# Shaping a nanobody against a DUF4296 protein

Our target is a DUF4296 domain-containing protein from Bacteroidota, or possibly one domain of it. The site combines strands, including the stretch from methionine through isoleucine to tyrosine near the end of the chain, with loops that offer a serine, a phenylalanine and an acidic tail. Every structure and binding outcome here comes from computation, and none from an assay.

The target: MKKALVVGLVLLSVVSCNKETPVEKSISNYVQTSFKDPSSYEKISIAVLDTVTVAKKIKTYEDRGVSHEQFDNEPKDKFLYYTISHKYRANNSFGALMIYDDIVSMDKDLKITGSHSVDE

The starting nanobody, our first lead: QVQLVEYGGGSVQAGGYLRLSCVASGSVSEIYETGWYRQAPGKERELVASILSSGRTGYADSVKGRFTISRDNAKNTVYLQMNSLKPEDTAVYYCAATLSENLDEVYWGQGTQVTVSS

The two are predicted to dock like this:
């Protein structure tokens, strides 16, 4: 690995069998700082589901018959957040390894702004 | 101290459904996590689903996609919806809870029998 740095500089980041994406890194940091038992964590999958814009929120509200006045004066292509699927195993307070299926919201800087279970 | 009481056990045919209820009383505001264990004769007790006070839910591999845990805070009740039941789901189902003040201590209900016939 060190020899890759000699020639092309930082090809190290290209040769990465286990290198995390920025989204995965953000989730990994959250696991390490916020989970009760981070050592039990096993990733199953992480995937970006959607890039949510004002236009998409308006459509969602219209489809549900809900007012969208708060967005009427916003640019329709304005970015709001990413939606990410996060499936994983981790120990709970009973000491049991469980499967979790979460929807995570991230801002443009990939900071987690919220999460909930798929069946919430 | 928390008391837990299960309801809703019974007998059904394979492919059927049941909904279990776990009603909590006592120091319910201290509940950190509520879960459903099951134990079949001659087998170890296993946690099949749990719900955190935040609403986050977790499942065992064997029931994921078939069972759903949910909560009604107004009634201090946690539900287990069991769909697509199989004979191997036959067991006594126990509600269990951990409290914020001491996560090492688990509080148990009395159990309710679920029987799934082929």
């Amino acid at each position: 690995m060190k020899k890759a740095l000699v020639v092309g500089l930082v090809l190290l980041s290209v040769v990465s069998c286990n290198k995390e994406t920025p989204v995965e890194k953000s989730i990994s940091n959250y696991v390490q700082t916020s989970f009760k038992d981070p050592s039990s964590y096993e990733k199953i999958s992480i995937a970006v589901l959607d890039t949510v814009t004002v236009a998409k929120k308006i459509k969602t509200y219209e489809d549900r018959g809900v007012s969208h006045e708060q967005f009427d004066n916003e640019p329709k292509d304005k970015f709001l957040y990413y939606t990410i699927s996060h499936k994983y195993r981790a120990n709970n307070s009973f000491g049991a390894l469980m499967i979790y299926d979460d929807i995570v919201s991230m801002d443009k800087d990939l900071k987690i702004t919220g999460s909930h279970s798929v069946d919430e | 101290q928390v008391q837990l009481v299960e309801y809703g056990g019974g007998s059904v045919q394979a492919g059927g459904y049941l909904r279990l209820s776990c009603v909590a009383s006592g120091s319910v505001s201290e509940i950190y996590e509520t879960g459903w264990y099951r134990q079949a004769p001659g087998k170890e007790r296993e946690l099949v689903a749990s719900i955190l006070s935040s609403g986050r839910t977790g499942y065992a591999d064997s029931v994921k996609g078939r069972f759903t845990i949910s909560r009604d805070n107004a009634k201090n009740t946690v539900y287990l919806q069991m769909n697509s039941l199989k004979p191997e789901d036959t067991a006594v189902y126990y509600c269990a809870a951990t409290l914020s003040e001491n996560l090492d201590e688990v509080y148990w209900g009395q159990g309710t029998q679920v029987t799934v016939s082929s």

We number each chain sequentially, without an antibody numbering scheme. Substitutions are always in the nanobody, and each mutant is built on the current lead.

## S50G/G58S/Y59W/A97S

In CDR2, Ser50 hydrogen-bonds to target Asn92, Gly58 skims target Met98, Ile99 and Tyr100, and Tyr59 pairs backbones with target Ile99 while hydrogen-bonding to Asp119. Ala97 in CDR3 grazes target Phe94. Predicted binding places this mutant below the current lead. It has no reliable pose. Losing the serine and tyrosine hydroxyls may matter, but the substitutions cannot be separated.

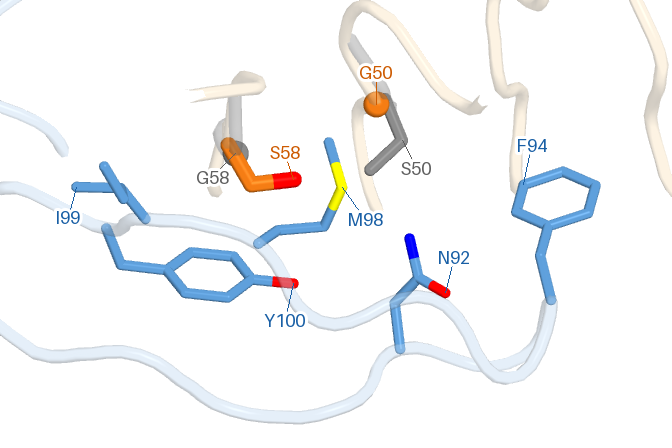
S50G and G58S are overlaid on the earlier pose near target Asn92 and Met98 to Tyr100, with old side chains gray, new ones orange and target residues blue. In every panel, a dashed line is a polar contact in that particular model; a bond that most other predictions lack is treated as absent in the text.

## Y32L/E33D/R56V/T57L

In CDR1, Tyr32 rests on target Ser93, while Glu33 hydrogen-bonds to target Asn92 and Ser93 and touches Phe94. In CDR2, Arg56 meets target Tyr100, Asp102 and Ser115, and Thr57 hydrogen-bonds to target Ser117 and Asp119. With these substitutions, the binder is predicted to bind far less tightly. Its placement becomes uncertain, plausibly because polar groups are removed or pulled back in both loops.

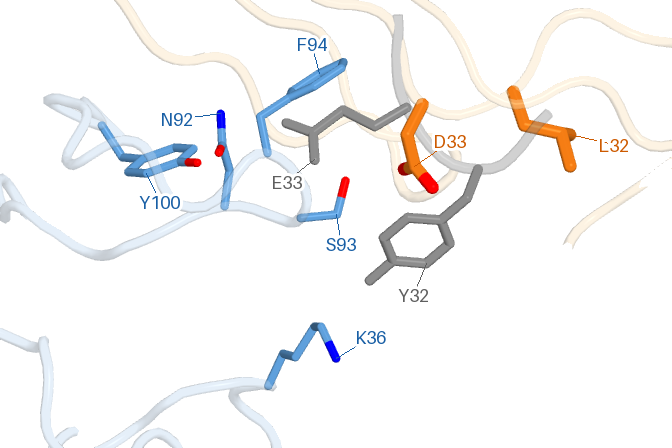
E33D and Y32L are overlaid on the earlier pose beside target Asn92, Ser93 and Phe94.

## G58P

Gly58 lies lightly against the target strand from Met98 to Tyr100. Judged against the current lead, this mutant's modelled hold is much looser, and no dependable pose emerges. Proline adds bulk and restricts the backbone, which could disturb the neighboring pairing of binder Tyr59 with target Ile99.

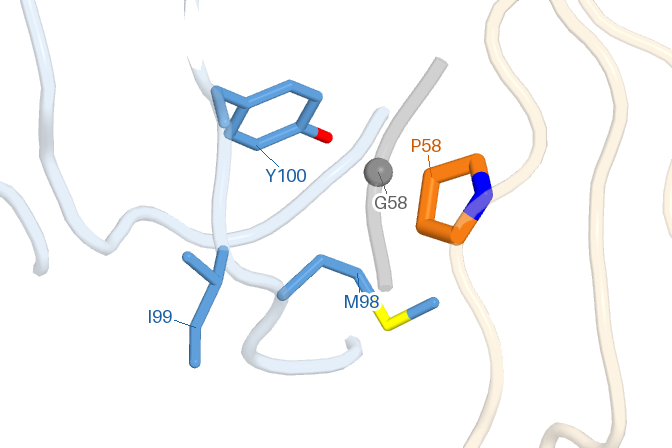
G58P is shown with target Met98, Ile99 and Tyr100.

## T34V

Thr34 in CDR1 only brushes target Phe94. Against the current lead, the prediction is weaker binding, with no settled pose. Valine has nearly threonine's shape but lacks its hydroxyl, and so marginal a contact does not explain the loss.

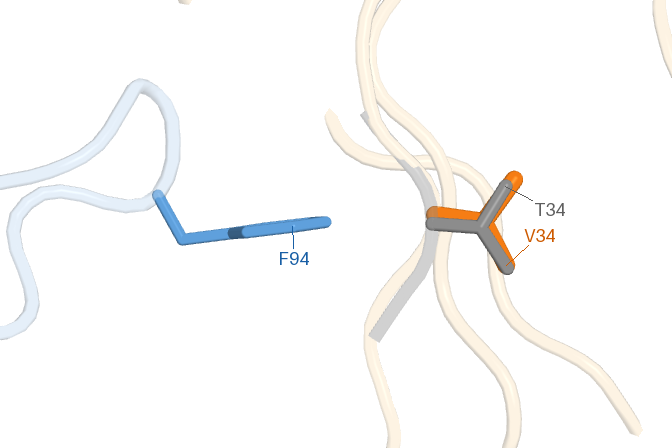
T34V is shown with target Phe94.

## Y32N/R56S/Y59R/A97R

Tyr32 touches target Ser93, Arg56 forms a salt bridge with target Asp102, Tyr59 bonds to target Ile99 and Asp119, and Ala97 skims target Phe94. The calculation puts this mutant far below the current lead. It cannot be placed reliably. Arginine at 59 might seem to suit the acidic target residues nearby, but it arrives as the binder gives up two aromatic rings and an existing salt bridge.

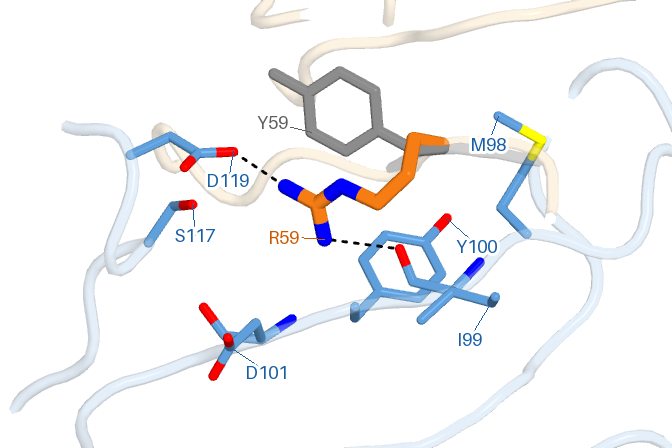
Y59R is shown with target Ile99, Asp101 and Asp119.

## A96Y

The binder's Ala96, in CDR3, sits against target Phe94. With A96Y, binding is expected to be much less tight, and the pose is unresolved. Binder Tyr37, Leu47 and Thr98 already surround that phenylalanine, so another ring probably takes up space the target needs.

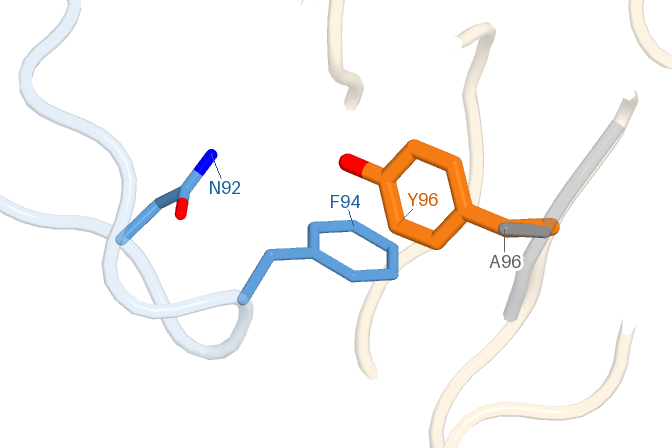
A96Y is overlaid on the earlier pose beside target Asn92 and Phe94.

## G35H/S50G/S54T

Gly35 grazes target Phe94, Ser50 hydrogen-bonds to target Asn92, and Ser54 brushes target Glu120. The predicted hold is far looser than the current lead's, with no clear docking arrangement. Histidine may crowd the phenylalanine while glycine at 50 forfeits a hydrogen bond, though neither effect is isolated.

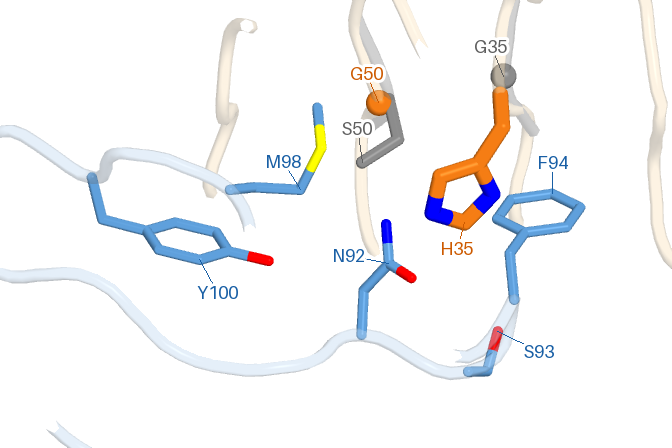
G35H and S50G are overlaid on the earlier pose near target Asn92 and Phe94.

## T98L

Thr98 in CDR3 hydrogen-bonds to target Ser93 and leans on both Ser93 and Phe94. Against the current lead, T98L is computed to be stronger, and we carry it forward. Leucine loses the hydrogen bond but keeps touching both residues. Elsewhere, binder Lys64 gains contact with target Ile99, and binder Thr68 with target Asp119. A larger nonpolar side chain probably covers the aromatic ring well enough to outweigh the lost hydroxyl.

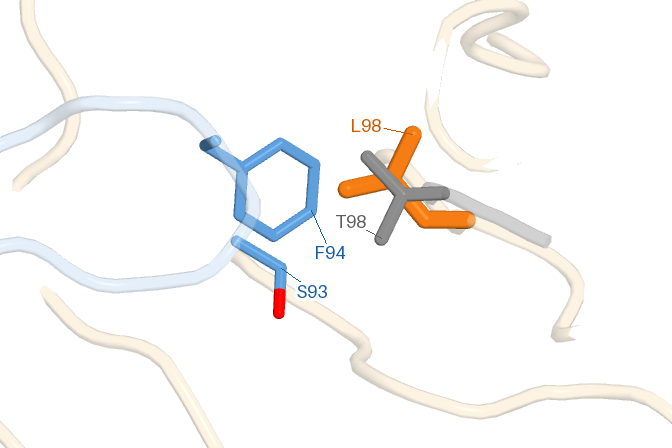
T98L is shown with target Ser93 and Phe94.

## Y32E/G55H/V106Y

Tyr32 rests on target Ser93, Gly55 skims target Ser117 and Glu120, and Val106 now only grazes target Phe94. The prediction places this mutant far below the current lead. Glu32 forms a salt bridge with target Lys36 in place of the Ser93 contact, His55 remains marginal, and Tyr106 finds no lasting partner. A new salt bridge need not improve a design, and these contacts leave the size of the drop unexplained.

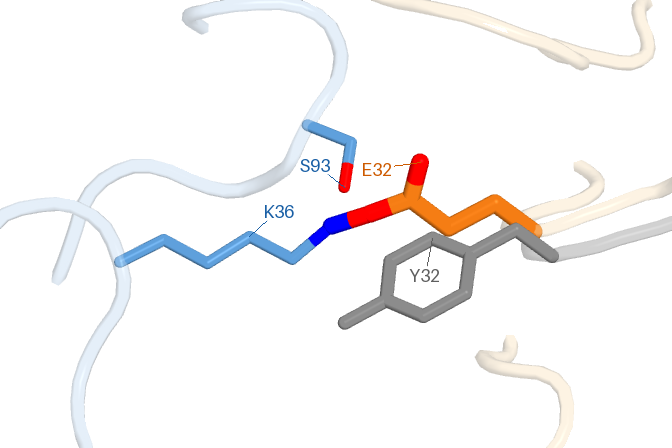
Y32E is shown with target Lys36 and Ser93.

## G58V

We return to Gly58, alongside target Met98, Ile99 and Tyr100. With valine here, the modelled binder holds far less tightly and has no trustworthy pose. Together with the proline result, this suggests that the close approach to the target strand leaves little room for a side chain.

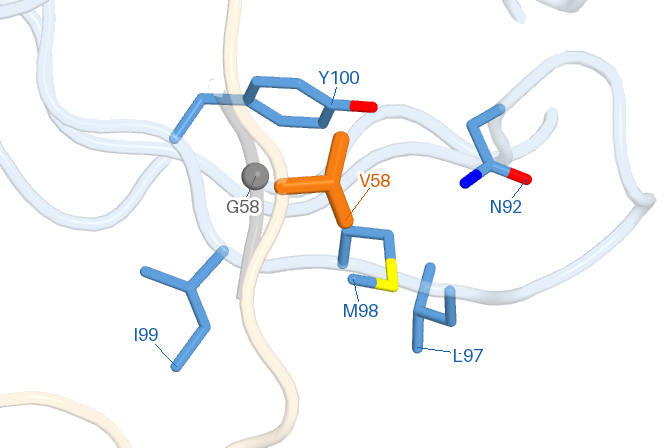
G58V is overlaid on the earlier pose beside target Met98, Ile99 and Tyr100.

## R56P/Y59W/L98M

Arg56 contacts target Tyr100, Asp102 and Ser115, Tyr59 bonds to target Ile99 and Asp119, and Leu98 covers target Ser93 and Phe94. Judged against the current lead, the computed hold is much looser, and the placement is doubtful. Proline removes a charge and constrains CDR2, while tryptophan lacks tyrosine's hydroxyl. Either could be costly, so we learn little about methionine.

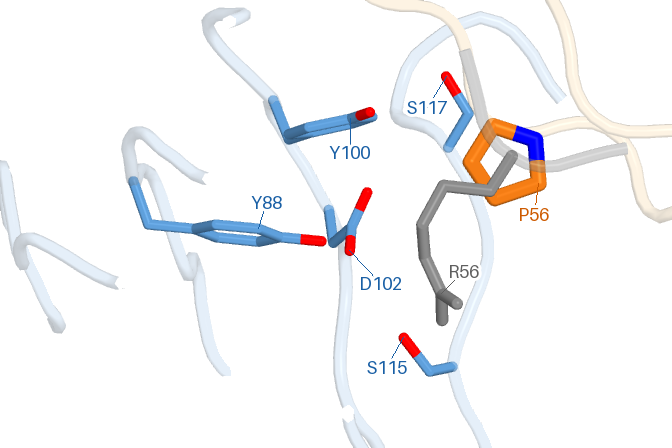
R56P is shown with target Tyr100, Asp102 and Ser115.

## Y32H/T34W/Y59V

Tyr32 touches target Ser93, Thr34 brushes target Phe94, and Tyr59 links to target Ile99 and Asp119. Compared with the current lead, this mutant is predicted to be far weaker. No convincing pose remains. Tryptophan may be too bulky at 34, and valine at 59 cannot supply the side-chain hydrogen bond to the target's aspartate.

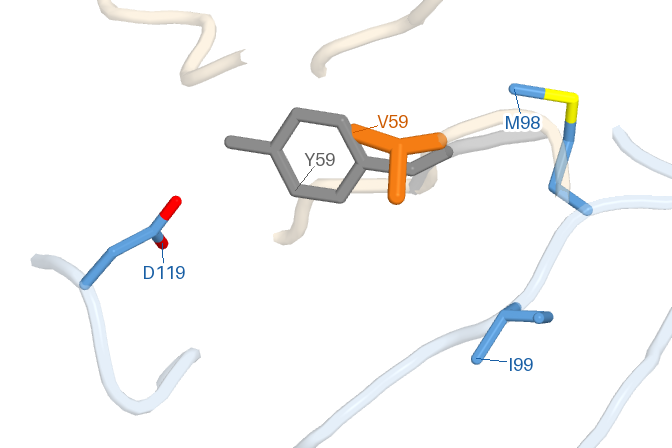
Y59V is overlaid on the earlier pose beside target Met98, Ile99 and Asp119.

## V28T/S54N/G55K/T57K

Val28 has no regular target contact, while Ser54 and Gly55 skim the target's tail near Glu120. Thr57 hydrogen-bonds to target Ser117 and Asp119. Predicted binding places this mutant above the current lead, and all four substitutions are kept. Lys57 retains the backbone hydrogen bond to target Ser117 and forms salt bridges with Asp119 and Glu120. Lys55 touches the tail lightly, and Thr28 and Asn54 make no steady contact. Matching positive charge to the acidic tail is a likely reason, although no substitution is tested alone.

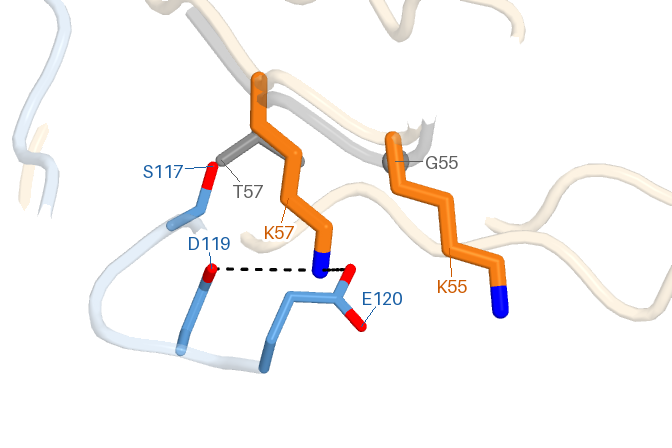
T57K and G55K are shown with target Ser117, Asp119 and Glu120.

## R56L/G58V/Y59F

Arg56 now simply lies against target Tyr100, Gly58 skims the same strand, and Tyr59 bonds to target Ile99 and Asp119. With these substitutions, the binder is expected to bind much less tightly, and its position is undetermined. G58V alone was enough for a large predicted loss earlier, so we cannot judge the leucine or phenylalanine separately.

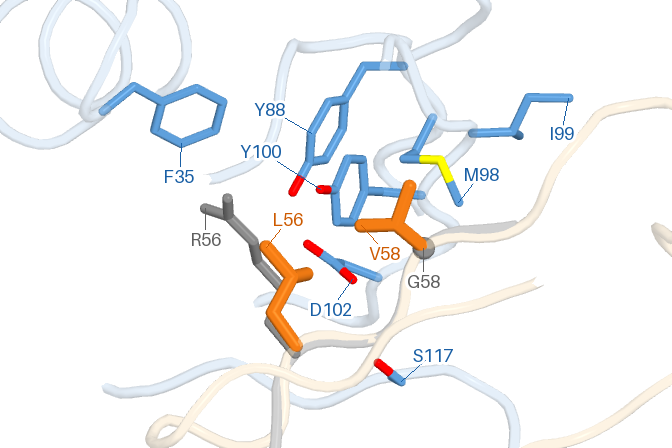
R56L and G58V are overlaid on the earlier pose near target Met98, Ile99 and Tyr100.

## E33S

Glu33 hydrogen-bonds to target Asn92 and Ser93, including the serine's backbone, and also touches Phe94. The mutant's predicted hold is far looser than the current lead's, without a reliable pose. Serine is polar but probably too short to span this loop, a reading consistent with the earlier mutant containing aspartate here.

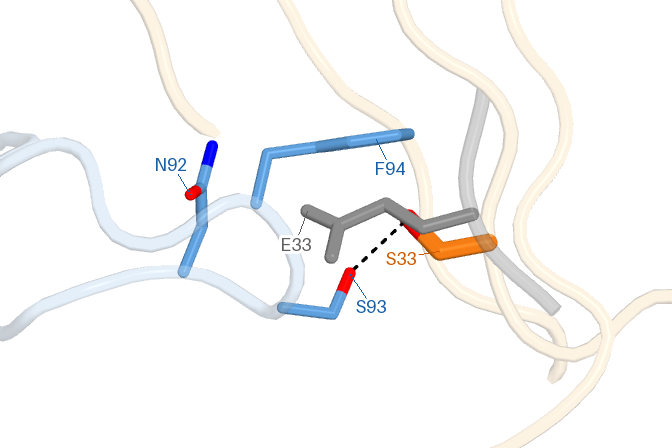
E33S is shown with target Asn92, Ser93 and Phe94.

## G35D

Gly35 makes only a glancing contact with target Phe94. Against the current lead, G35D is computed to be much weaker, and no pose is well supported. Aspartate likely brings both bulk and a poorly solvated charge into the space beside the ring.

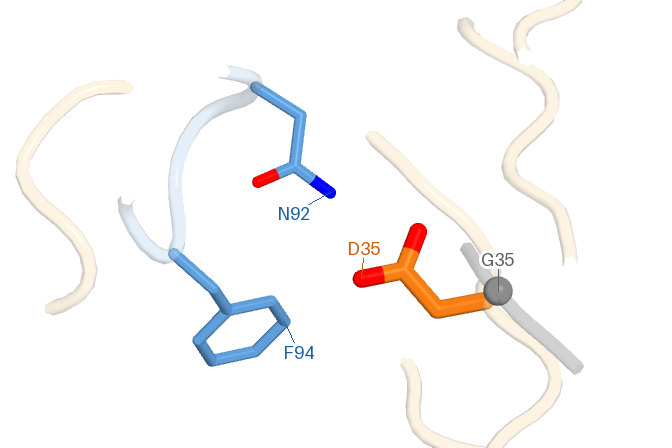
G35D is shown with target Asn92 and Phe94.

## E30S/K55G/K57T

Glu30 has no consistent partner, Lys55 brushes target Ser117 and Glu120, and Lys57 forms salt bridges with target Asp119 and Glu120. The calculation ranks this mutant far below the current lead and leaves its pose uncertain. Reverting both lysines removes the charge facing the acidic tail, which supports their value as a pair, though E30S complicates the comparison.

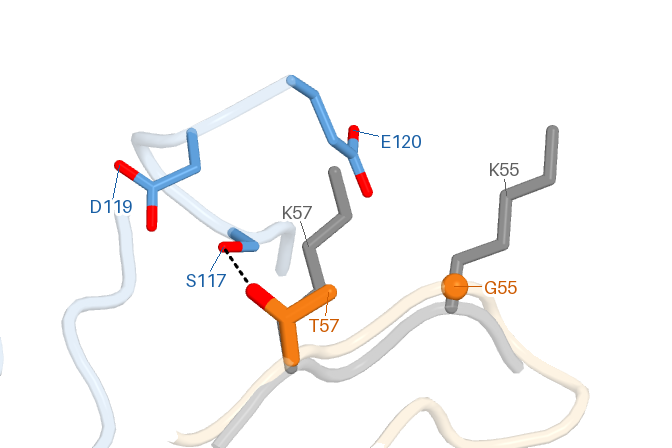
K57T and K55G are shown with target Ser117, Asp119 and Glu120.

## E30S/Y32H/L52T

Glu30 makes no steady target contact, Tyr32 rests on target Ser93, and Leu52 grazes that serine. With this combination, the binder is predicted to bind more tightly, and it becomes the current lead. His32 hydrogen-bonds to target Ser93, while Ser30 and Thr52 have no lasting contacts. Binder Glu33 loses its hydrogen bond to target Asn92. The histidine's bond may help, but we cannot assign credit. Both E30S and Y32H appeared in poorer mutants, so a combination's result need not describe each member.

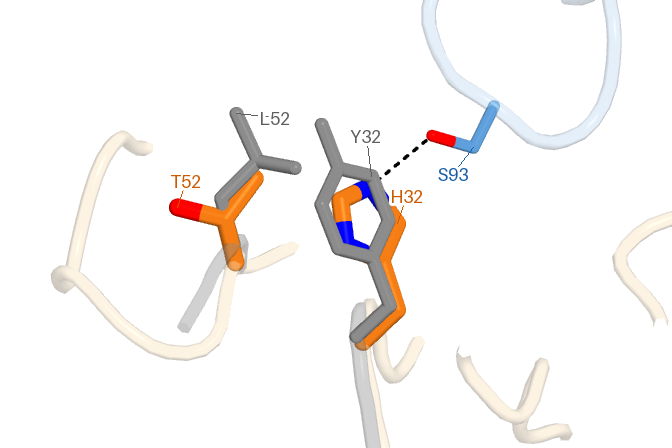
Y32H and L52T are shown with target Ser93.

## G35I/S50M/R56V

Gly35 skims target Phe94, Ser50 hydrogen-bonds to target Asn92, and Arg56 now hydrogen-bonds to target Tyr88 while touching Tyr100. Judged against the current lead, the modelled hold is much looser, with no credible placement. These nonpolar side chains cannot reproduce the hydrogen bonds, and isoleucine may crowd the phenylalanine, as other replacements at 35 seem to.

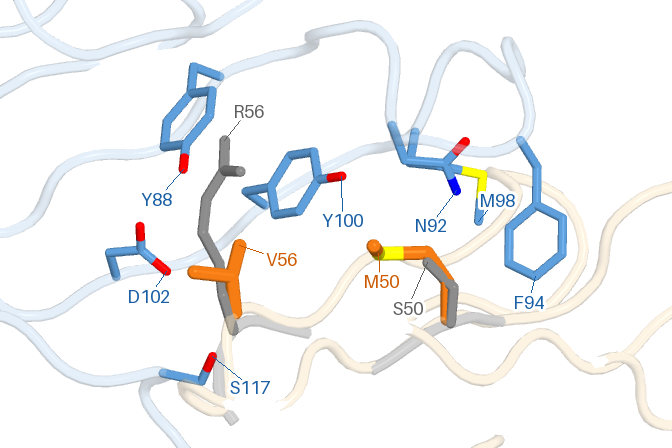
R56V and S50M are overlaid on the earlier pose near target Tyr88, Asn92 and Tyr100.

## What this target wants

The best design carries V28T/E30S/Y32H/L52T/S54N/G55K/T57K/T98L. Its predicted binding is far better than the starting nanobody's, and its interface is modelled with confidence.

The final sequence: QVQLVEYGGGSVQAGGYLRLSCVASGSTSSIHETGWYRQAPGKERELVASITSNKRKGYADSVKGRFTISRDNAKNTVYLQMNSLKPEDTAVYYCAALLSENLDEVYWGQGTQVTVSS

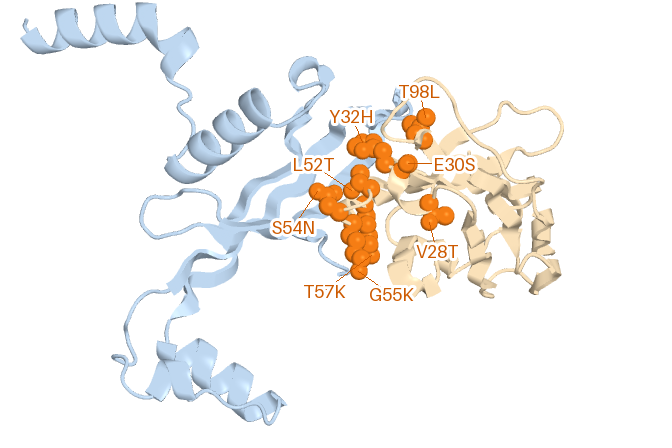
The final complex shows the target in pale blue and the binder in pale orange, with side chains that differ from the start as orange spheres.

Around target Phe94, the predictions favor a nonpolar cradle of binder Tyr37, Leu47, Ala96 and Leu98, with Gly35 leaving room. At target Asn92 and Ser93, they favor polar partners: the long Glu33, accompanied by His32 and Ser50.

Along the target strand, the favored binder keeps Gly58 beside Tyr59, whose backbone pairs with target Ile99 and whose side chain bonds to Asp119. Binder Arg56 reaches target Tyr88 and Tyr100, though positions 50, 56 and 59 change only in combinations. The target's acidic Asp119 and Glu120 appear to suit lysines at 55 and 57, with Lys57 making the salt bridges. Framework Asp61 and Lys64, never varied, pair with target Arg89 and Asp101.

The predictions argue against adding bulk at binder positions 35, 58 and 96, shortening Glu33, swapping Thr34 for valine, or stripping positive charge from CDR2. Even a residue that hardly touches the target may matter for the space it leaves.